A binder for this plastocyanin-like domain-containing protein from a Chloroflexota bacterium faces a chemically mixed surface. The strands of the site present tryptophan, isoleucine and threonine, while the adjoining loops combine prolines and a phenylalanine with arginines. Covering nonpolar groups is generally favorable, but polar groups that lose their water need new partners.

Target sequence: MSLHDSDPVFPAWIDVGTGATVRWTNYGSAPQILRSGTPERPRPFFTAWIPPDASFSYTFTRTGTFEFFLQAHPEVQGKVTIR

Starting helical minibinder: QSLKPIYALIGKEFEEFDKVYHEAEEKLSVDELKKELQKFIDNIDFDAFKKAAPSETEAKMFFNMLKTQLKDRLKLIIEFAEEEEEEKKKKKNN

A model of the two together, with the target as the first chain:
């Protein structure tokens, strides 16, 4: 999943199997804080500091749909569905 | 000077906080978990930030930002843990 400042995340929604590892890469110019949940209801499952050109990886072990957003750009949101 | 060292230090602190959280959450009560994570936040070493940052002004800014972010995350962790305990009580009582 590609992060680029205030641009929409790409892809914004993926559907993968249980035990999959999802990687976010920051292609933007500023460091980002990736948070689980939504801006209205943040969740504690992960919070990651991702500087420019760095990546964060998270392995999902439970089924469900897991939302995420960027702290500095809350309109930048996405989902990971684990089946 | 480069911002890469201070970015790396911030990343290390985020990672170490999560290690403490995930190792402790299976073993500790909610109150003990809160104390353990608060202890981590209180022990973050500002001198390391002074050494990693290009200036003391930037060291202070990033140090304060990190502490604020981890305090917010701690609040969410504890709220979530308390919600789970209350849900378990409802299921047992029903």
């Amino acid at each position: 999943m590609s992060l680029h400042d205030s641009d929409p995340v790409f892809p914004a929604w993926i559907d993968v199997g249980t035990g999959a590892t999802v990687r976010w890469t920051n292609y933007g110019s500023a460091p980002q804080i990736l948070r689980s949940g939504t801006p209205e209801r943040p969740r504690p499952f992960f919070t990651a500091w991702i500087p420019p050109d760095a990546s964060f990886s998270y392995t999902f072990t439970r089924t469900g749909t897991f939302e995420f957003f960027l702290q500095a750009h809350p309109e930048v949101q996405g989902k990971v569905t684990i089946r | 000077q480069s911002l890469k060292p201070i970015y790396a230090l911030i990343g290390k602190e985020f990672e170490e906080f999560d290690k403490v959280y995930h190792e402790a959450e299976e073993k500790l009560s909610v109150d003990e978990l809160k104390k353990e994570l608060q202890k981590f936040i209180d022990n973050i070493d500002f001198d390391a930030f002074k050494k990693a940052a290009p200036s003391e002004t930037e060291a202070k800014m990033f140090f304060n930002m990190l502490k604020t972010q981890l305090k917010d995350r701690l609040k969410l962790i504890i709220e979530f843990a308390e919600e789970e305990e209350e849900e378990k009580k409802k299921k047992k009582n029903n």

Nothing here was measured: all structures and binding effects were predicted by computation. Each variant was built on and compared with the reference, the best design up to that point. At the start, the binder's first helix placed Tyr7, Ile10 and Phe14 against target Trp49, and its fourth helix ran from that tryptophan to the target loop around Pro44.

## Variant 1: F14W

F14W, in the first helix, reduced predicted binding and was dropped. Binder Phe14 had rested on target Thr47 and Trp49. Tryptophan also reached target Ile33 and Ala48 and hydrogen-bonded to the Thr47 backbone, but binder Arg73 lost its hydrogen bonds to target Pro44 and Thr47 and its contact with Phe46. The larger ring may have gained ground at that arginine's expense.

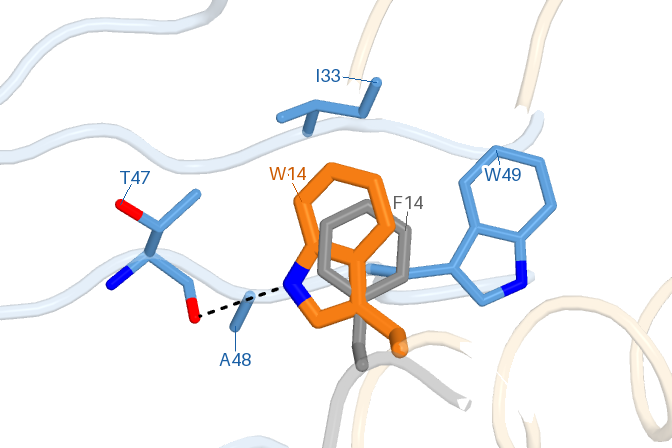
F14W beside target Ile33, Thr47, Ala48 and Trp49, with the old side chain gray, the new one orange and target residues blue. Here and below, any dashes link polar atoms that lie close in one sampled model; some don't hold up in repeat predictions, and the text doesn't count them.

## Variant 2: Q69S

Predicted binding was essentially unchanged by Q69S in the fourth helix, and the reference kept glutamine. Binder Gln69 had lain against target Ile33, whereas serine only grazed target Ile33 and Gln71. That packing apparently contributed little in the starting design.

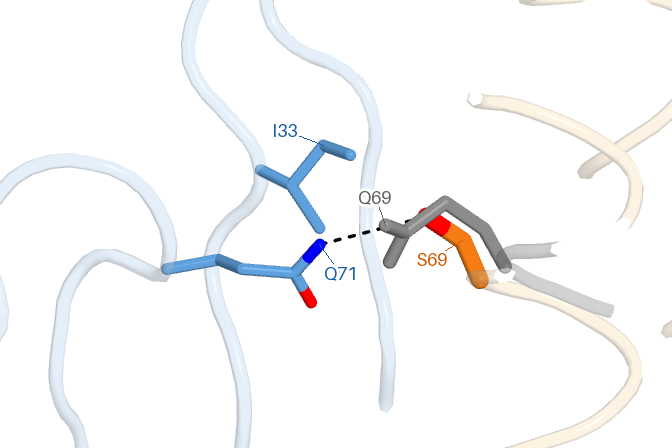
Q69S near target Ile33 and Gln71.

## Variant 3: G11A and F80Y

Together, G11A and F80Y improved predicted binding, and both entered the reference. In the first helix, Ala11 lightly touched target Pro51 as well as Trp49. In the fourth, Tyr80 kept the phenylalanine's contacts with target Pro44 and Phe45 and added Arg43, which binder Leu76 also reached. Hydrogen bonds formed from binder His22 to the target Phe45 backbone and from binder Gln69 to target Gln71, although binder Asp72 lost its salt bridge to target Arg35. Alanine may have steadied the helix and tyrosine broadened loop coverage, but neither was tested alone.

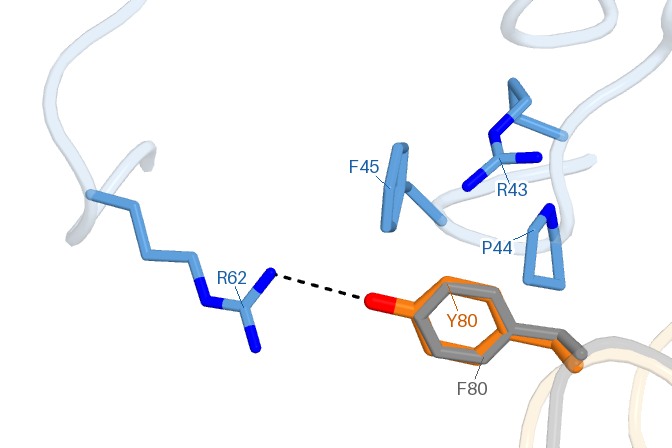
F80Y with target Arg43, Pro44, Phe45 and Arg62.

## Variant 4: H22D

The modelled interaction got weaker with H22D, which was not kept. Histidine in the first helix had hydrogen-bonded to the backbone of target Phe45; aspartate found no lasting partner. It is shorter and normally cannot donate a hydrogen bond, either of which could explain the loss.

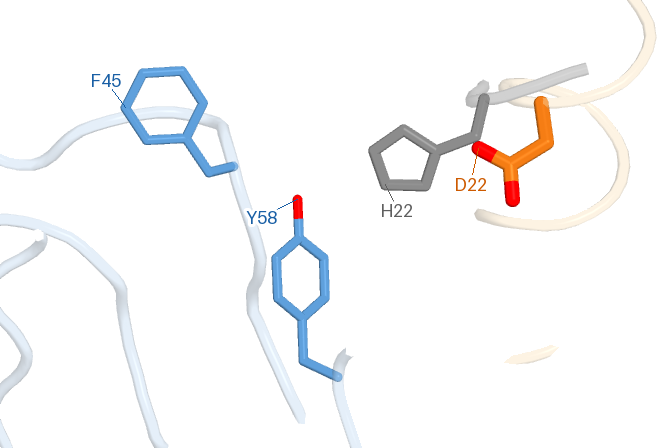
H22D near target Phe45 and Tyr58.

## Variant 5: Q69E

Q69E ranked worse, leaving the reference as it was. Glutamate preserved the packing against target Ile33 and the hydrogen bond to target Gln71, and even added a salt bridge to target Arg35. The contacts alone did not explain the result. Partly burying a charge may have cost more than the ion pair returned.

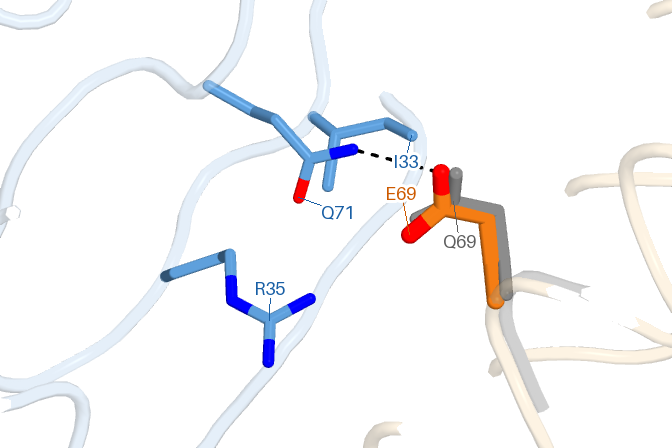
Q69E among target Ile33, Arg35 and Gln71.

## Variant 6: I77Y

Predicted binding was greatly reduced by I77Y in the fourth helix, and the edit was discarded. Binder Ile77 had only brushed target Pro44. With tyrosine, the complex could not be modelled reliably, so its contacts were unknown. A bulky ring might have disturbed a position shaped for isoleucine.

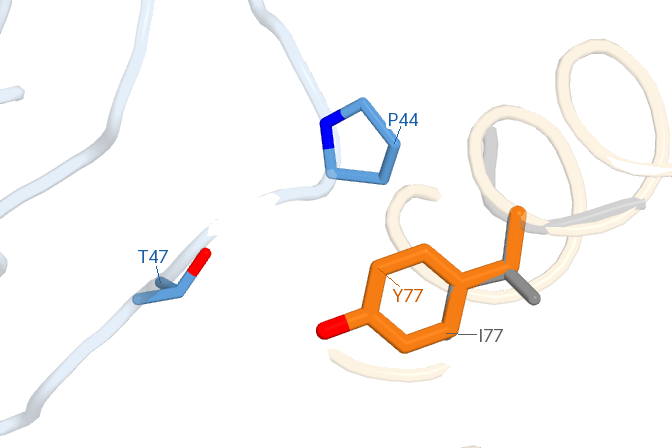
I77Y with target Pro44 and Thr47.

## Variant 7: R73Y

R73Y, also in the fourth helix, strengthened the modelled interaction and was carried forward. Arginine had hydrogen-bonded to target Thr47 and the Pro44 backbone while lying against Phe46 and Thr47. Tyrosine simply packed against Pro44 and Thr47. Binder His22 gained a hydrogen bond to the Pro44 backbone and contact with target Phe45, and binder Leu76 met target Arg35, though binder Tyr7 lost its backbone hydrogen bond to target Trp49. Removing a positive charge near the target's arginines plausibly helped.

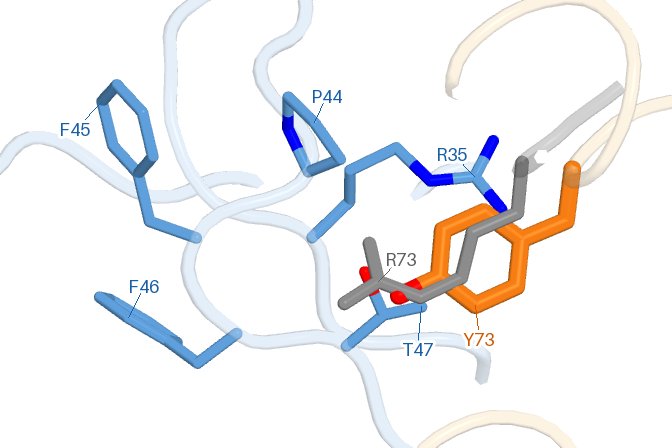
R73Y alongside target Arg35, Pro44, Phe45, Phe46 and Thr47.

## Variant 8: F14R and Y73F

The pairing of F14R with Y73F ranked far worse, and neither was retained. Binder Arg14 still touched target Trp49, but exchanged packing on target Thr47 and Ala48 for a hydrogen bond to Thr47. Binder Phe73 kept the tyrosine's contacts. Elsewhere, binder Ala11 left target Pro51, and binder His22 and Gln69 lost hydrogen bonds. Placing a charge in the nonpolar cluster around Trp49 seemed the likelier cause, although the edits were not separated.

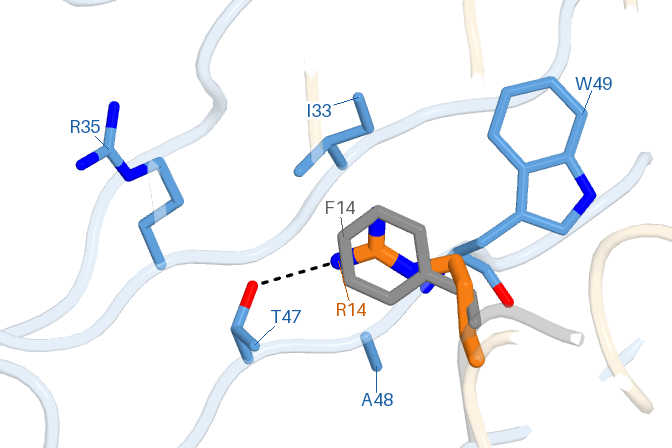
F14R with target Ile33, Arg35, Thr47, Ala48 and Trp49.

## Variant 9: Y21F

Y21F, in the first helix, reduced predicted binding and was set aside. Either ring lay against target Pro44, but without the hydroxyl, neighboring binder His22 lost its hydrogen bond to the Pro44 backbone and its contact with target Phe45. The hydroxyl may have helped position the binder against this loop.

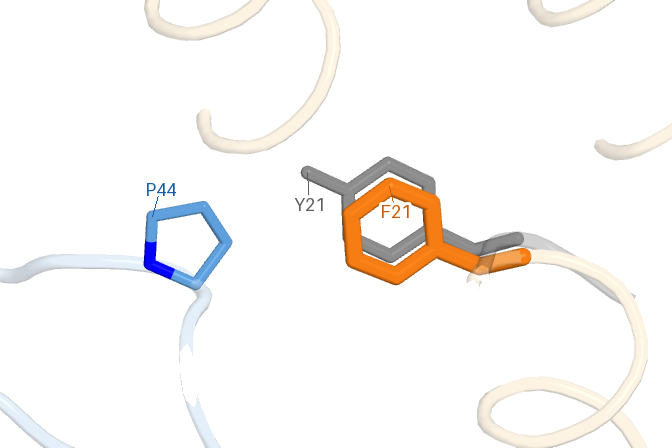
Y21F beside target Pro44.

## Variant 10: E26D and Y73H

With E26D and Y73H, predicted binding improved, and this design became the reference. Position 26, in a binder loop, had no persistent target contact with either acid. Binder His73 gave up packing on target Pro44, stayed against Thr47 and hydrogen-bonded to target Arg35. Binder Gln69 switched its hydrogen bond from target Gln71 to Trp49, and binder Phe14 lost target Ala48. Neutral histidine can accept a hydrogen bond from arginine, an appealing explanation, though an indirect effect of Asp26 remained possible.

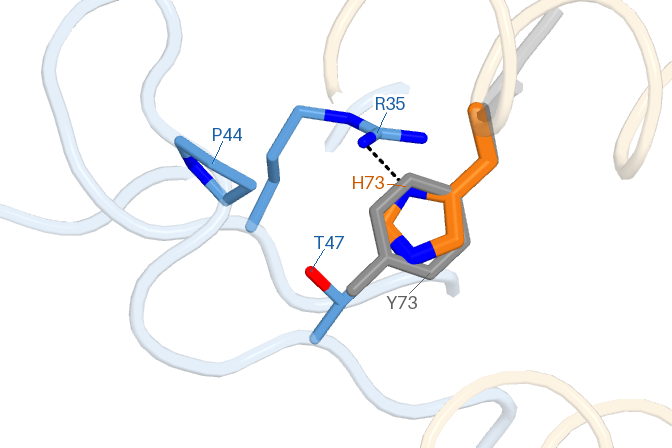
Y73H near target Arg35, Pro44 and Thr47.

## Variant 11: Y21F and Q69A

Combining Y21F with Q69A made the modelled interaction much weaker, so the reference stood. Binder Phe21 remained on target Pro44, while binder Ala69 scarcely reached target Ile33 and lacked the glutamine's hydrogen bond to Trp49. Binder Leu76 also came away from target Arg43 and Pro44. Contacts were thus lost on both strands and loop, and this variant could not apportion the cost between its edits.

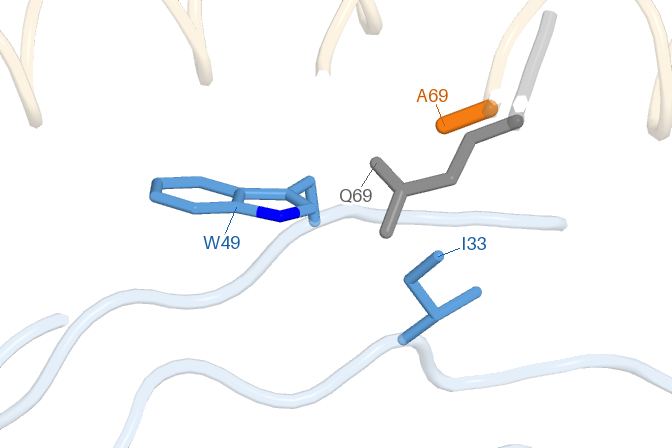
Q69A with target Ile33 and Trp49.

## Variant 12: F17R and Y21F

The first-helix edits F17R and Y21F sharply reduced predicted binding and were rejected. Binder position 17 had no stable target contact before or after. Phe21, however, lost the tyrosine's hold on target Pro44, and binder Glu83 lost a salt bridge to target Arg41. Arginine may have disrupted the binder's own packing, but its effect was confounded with that of Y21F.

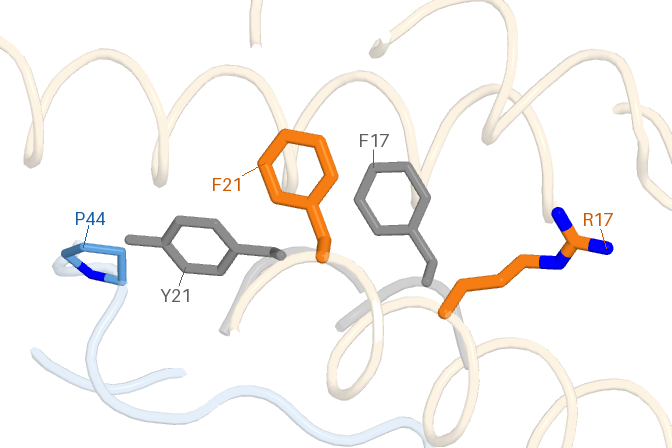
Y21F and F17R with target Pro44.

## Variant 13: Y21F

On its own in the His73 reference, Y21F ranked far worse, and tyrosine stayed. The ring still met target Pro44, but binder Leu76 lost target Arg35, and the hydrogen bond from binder Gln69 moved from target Trp49 back to Gln71. The hydroxyl's role again appeared indirect, since the local contact did not explain it. Its removal could have accounted for much of the loss in variants 11 and 12.

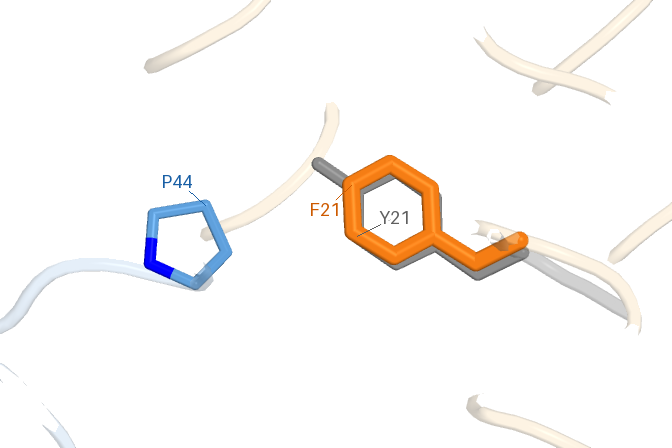
Y21F next to target Pro44.

## Variant 14: I77A

I77A greatly weakened the modelled interaction and was not adopted. Both isoleucine and alanine only skimmed target Pro44, yet contacts shifted across the interface. Binder Gln69 and His73 lost their hydrogen bonds to target Trp49 and Arg35, respectively, and binder Ala11 left target Pro51. Gains at binder Tyr7, Phe14 and His22 did not compensate. Taken with I77Y, this suggested that Ile77 supported the binder's shape in a way sensitive to side-chain size.

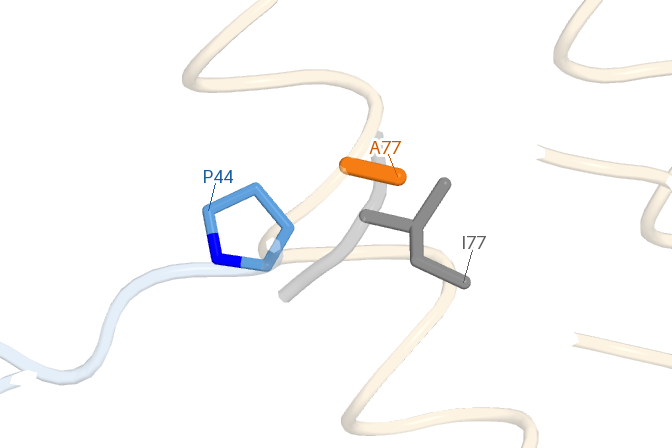
I77A near target Pro44.

## Variant 15: E83W

Predicted binding was reduced by E83W in the fourth helix, so glutamate remained. Binder Glu83 had formed salt bridges with target Arg41 and Arg43, whereas tryptophan made no sustained contact. Binder Leu76 also lost target Arg35, and binder Gln69 traded target Trp49 for Gln71. This positively charged stretch of loop appeared to favor a complementary charge over aromatic bulk.

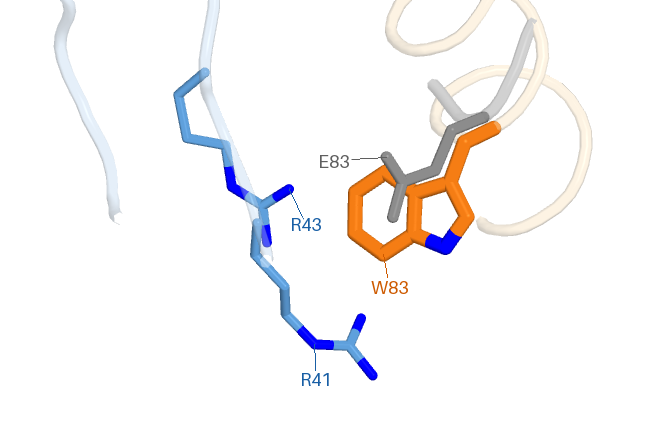
E83W with target Arg41 and Arg43.

## Variant 16: F14V and Y80F

A design carrying F14V and Y80F ranked far worse and went no further. Binder Val14 kept target Thr47 and Trp49 and added Ala48, and binder Phe80 touched the same loop residues as tyrosine. Elsewhere, binder His73 and Leu76 both lost target Arg35, while His22 and His73 gained loop contacts. Contacts at the edited positions did not explain so large a drop. Valine may have filled the space poorly or suited the helix less well, but the missing hydroxyl could also have mattered.

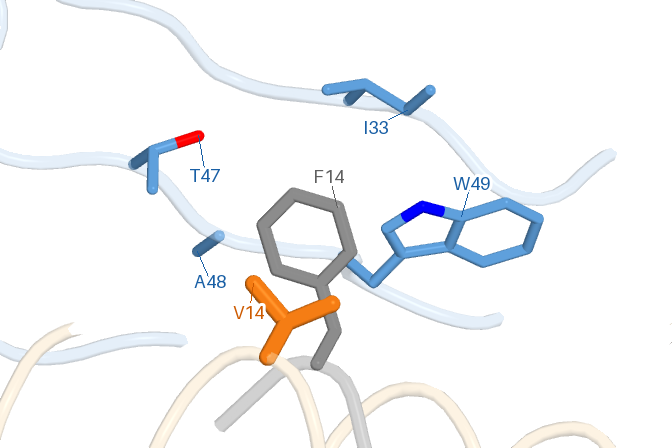
F14V beside target Ile33, Thr47, Ala48 and Trp49.

## Variant 17: H22D and L33F

H22D together with L33F reduced predicted binding substantially, and neither was kept. Binder Asp22 lost the histidine's contact with target Phe45. Binder position 33, in the second helix, made no regular target contact with either side chain. Binder Ala11 and Tyr21 lost their proline contacts and Gln69 its hydrogen bond to target Trp49, despite gains at binder Tyr7 and His73. H22D had already been unfavorable alone, so any added cost of L33F was uncertain.

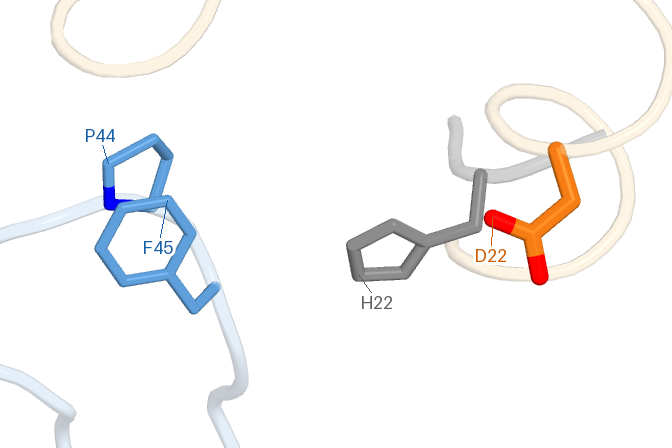
H22D near target Pro44 and Phe45.

## The resulting design and the target's preferences

The best design was variant 10, which carried G11A, E26D, R73H and F80Y relative to the start. It ranked far better than the starting design, and its interface was predicted with confidence.

Final sequence: QSLKPIYALIAKEFEEFDKVYHEAEDKLSVDELKKELQKFIDNIDFDAFKKAAPSETEAKMFFNMLKTQLKDHLKLIIEYAEEEEEEKKKKKNN

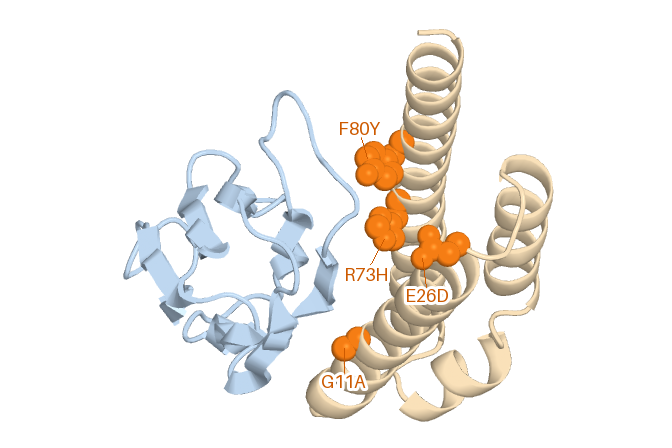
The final complex, with the target pale blue, the binder pale orange and side chains that differ from the start as orange spheres.

Around target Trp49, the predictions favored a largely nonpolar cover of binder Tyr7, Ile10, Phe14 and Met65, with Ala11 on target Pro51. No design replacing Phe14 did as well, although only tryptophan was tried alone. Along the target loop from Arg41 to Phe45, they favored rings at binder Tyr21, His22 and Tyr80, aliphatic packing from Leu76, and a negative charge at Glu83 facing target Arg41 and Arg43.

Between these patches, an uncharged polar ring was preferred to arginine at binder position 73, with histidine reaching target Arg35 in the best design. Binder position 69 suited a neutral polar side chain: glutamine was retained, and serine was tolerated in the starting design.

The predictions argued against acids at binder positions 22 and 69, removal of the Tyr21 hydroxyl, tryptophan in place of Glu83, and much larger or smaller replacements for Ile77. Additional contacts did not reliably improve predicted binding, and groups that hardly met the target could still be costly to change.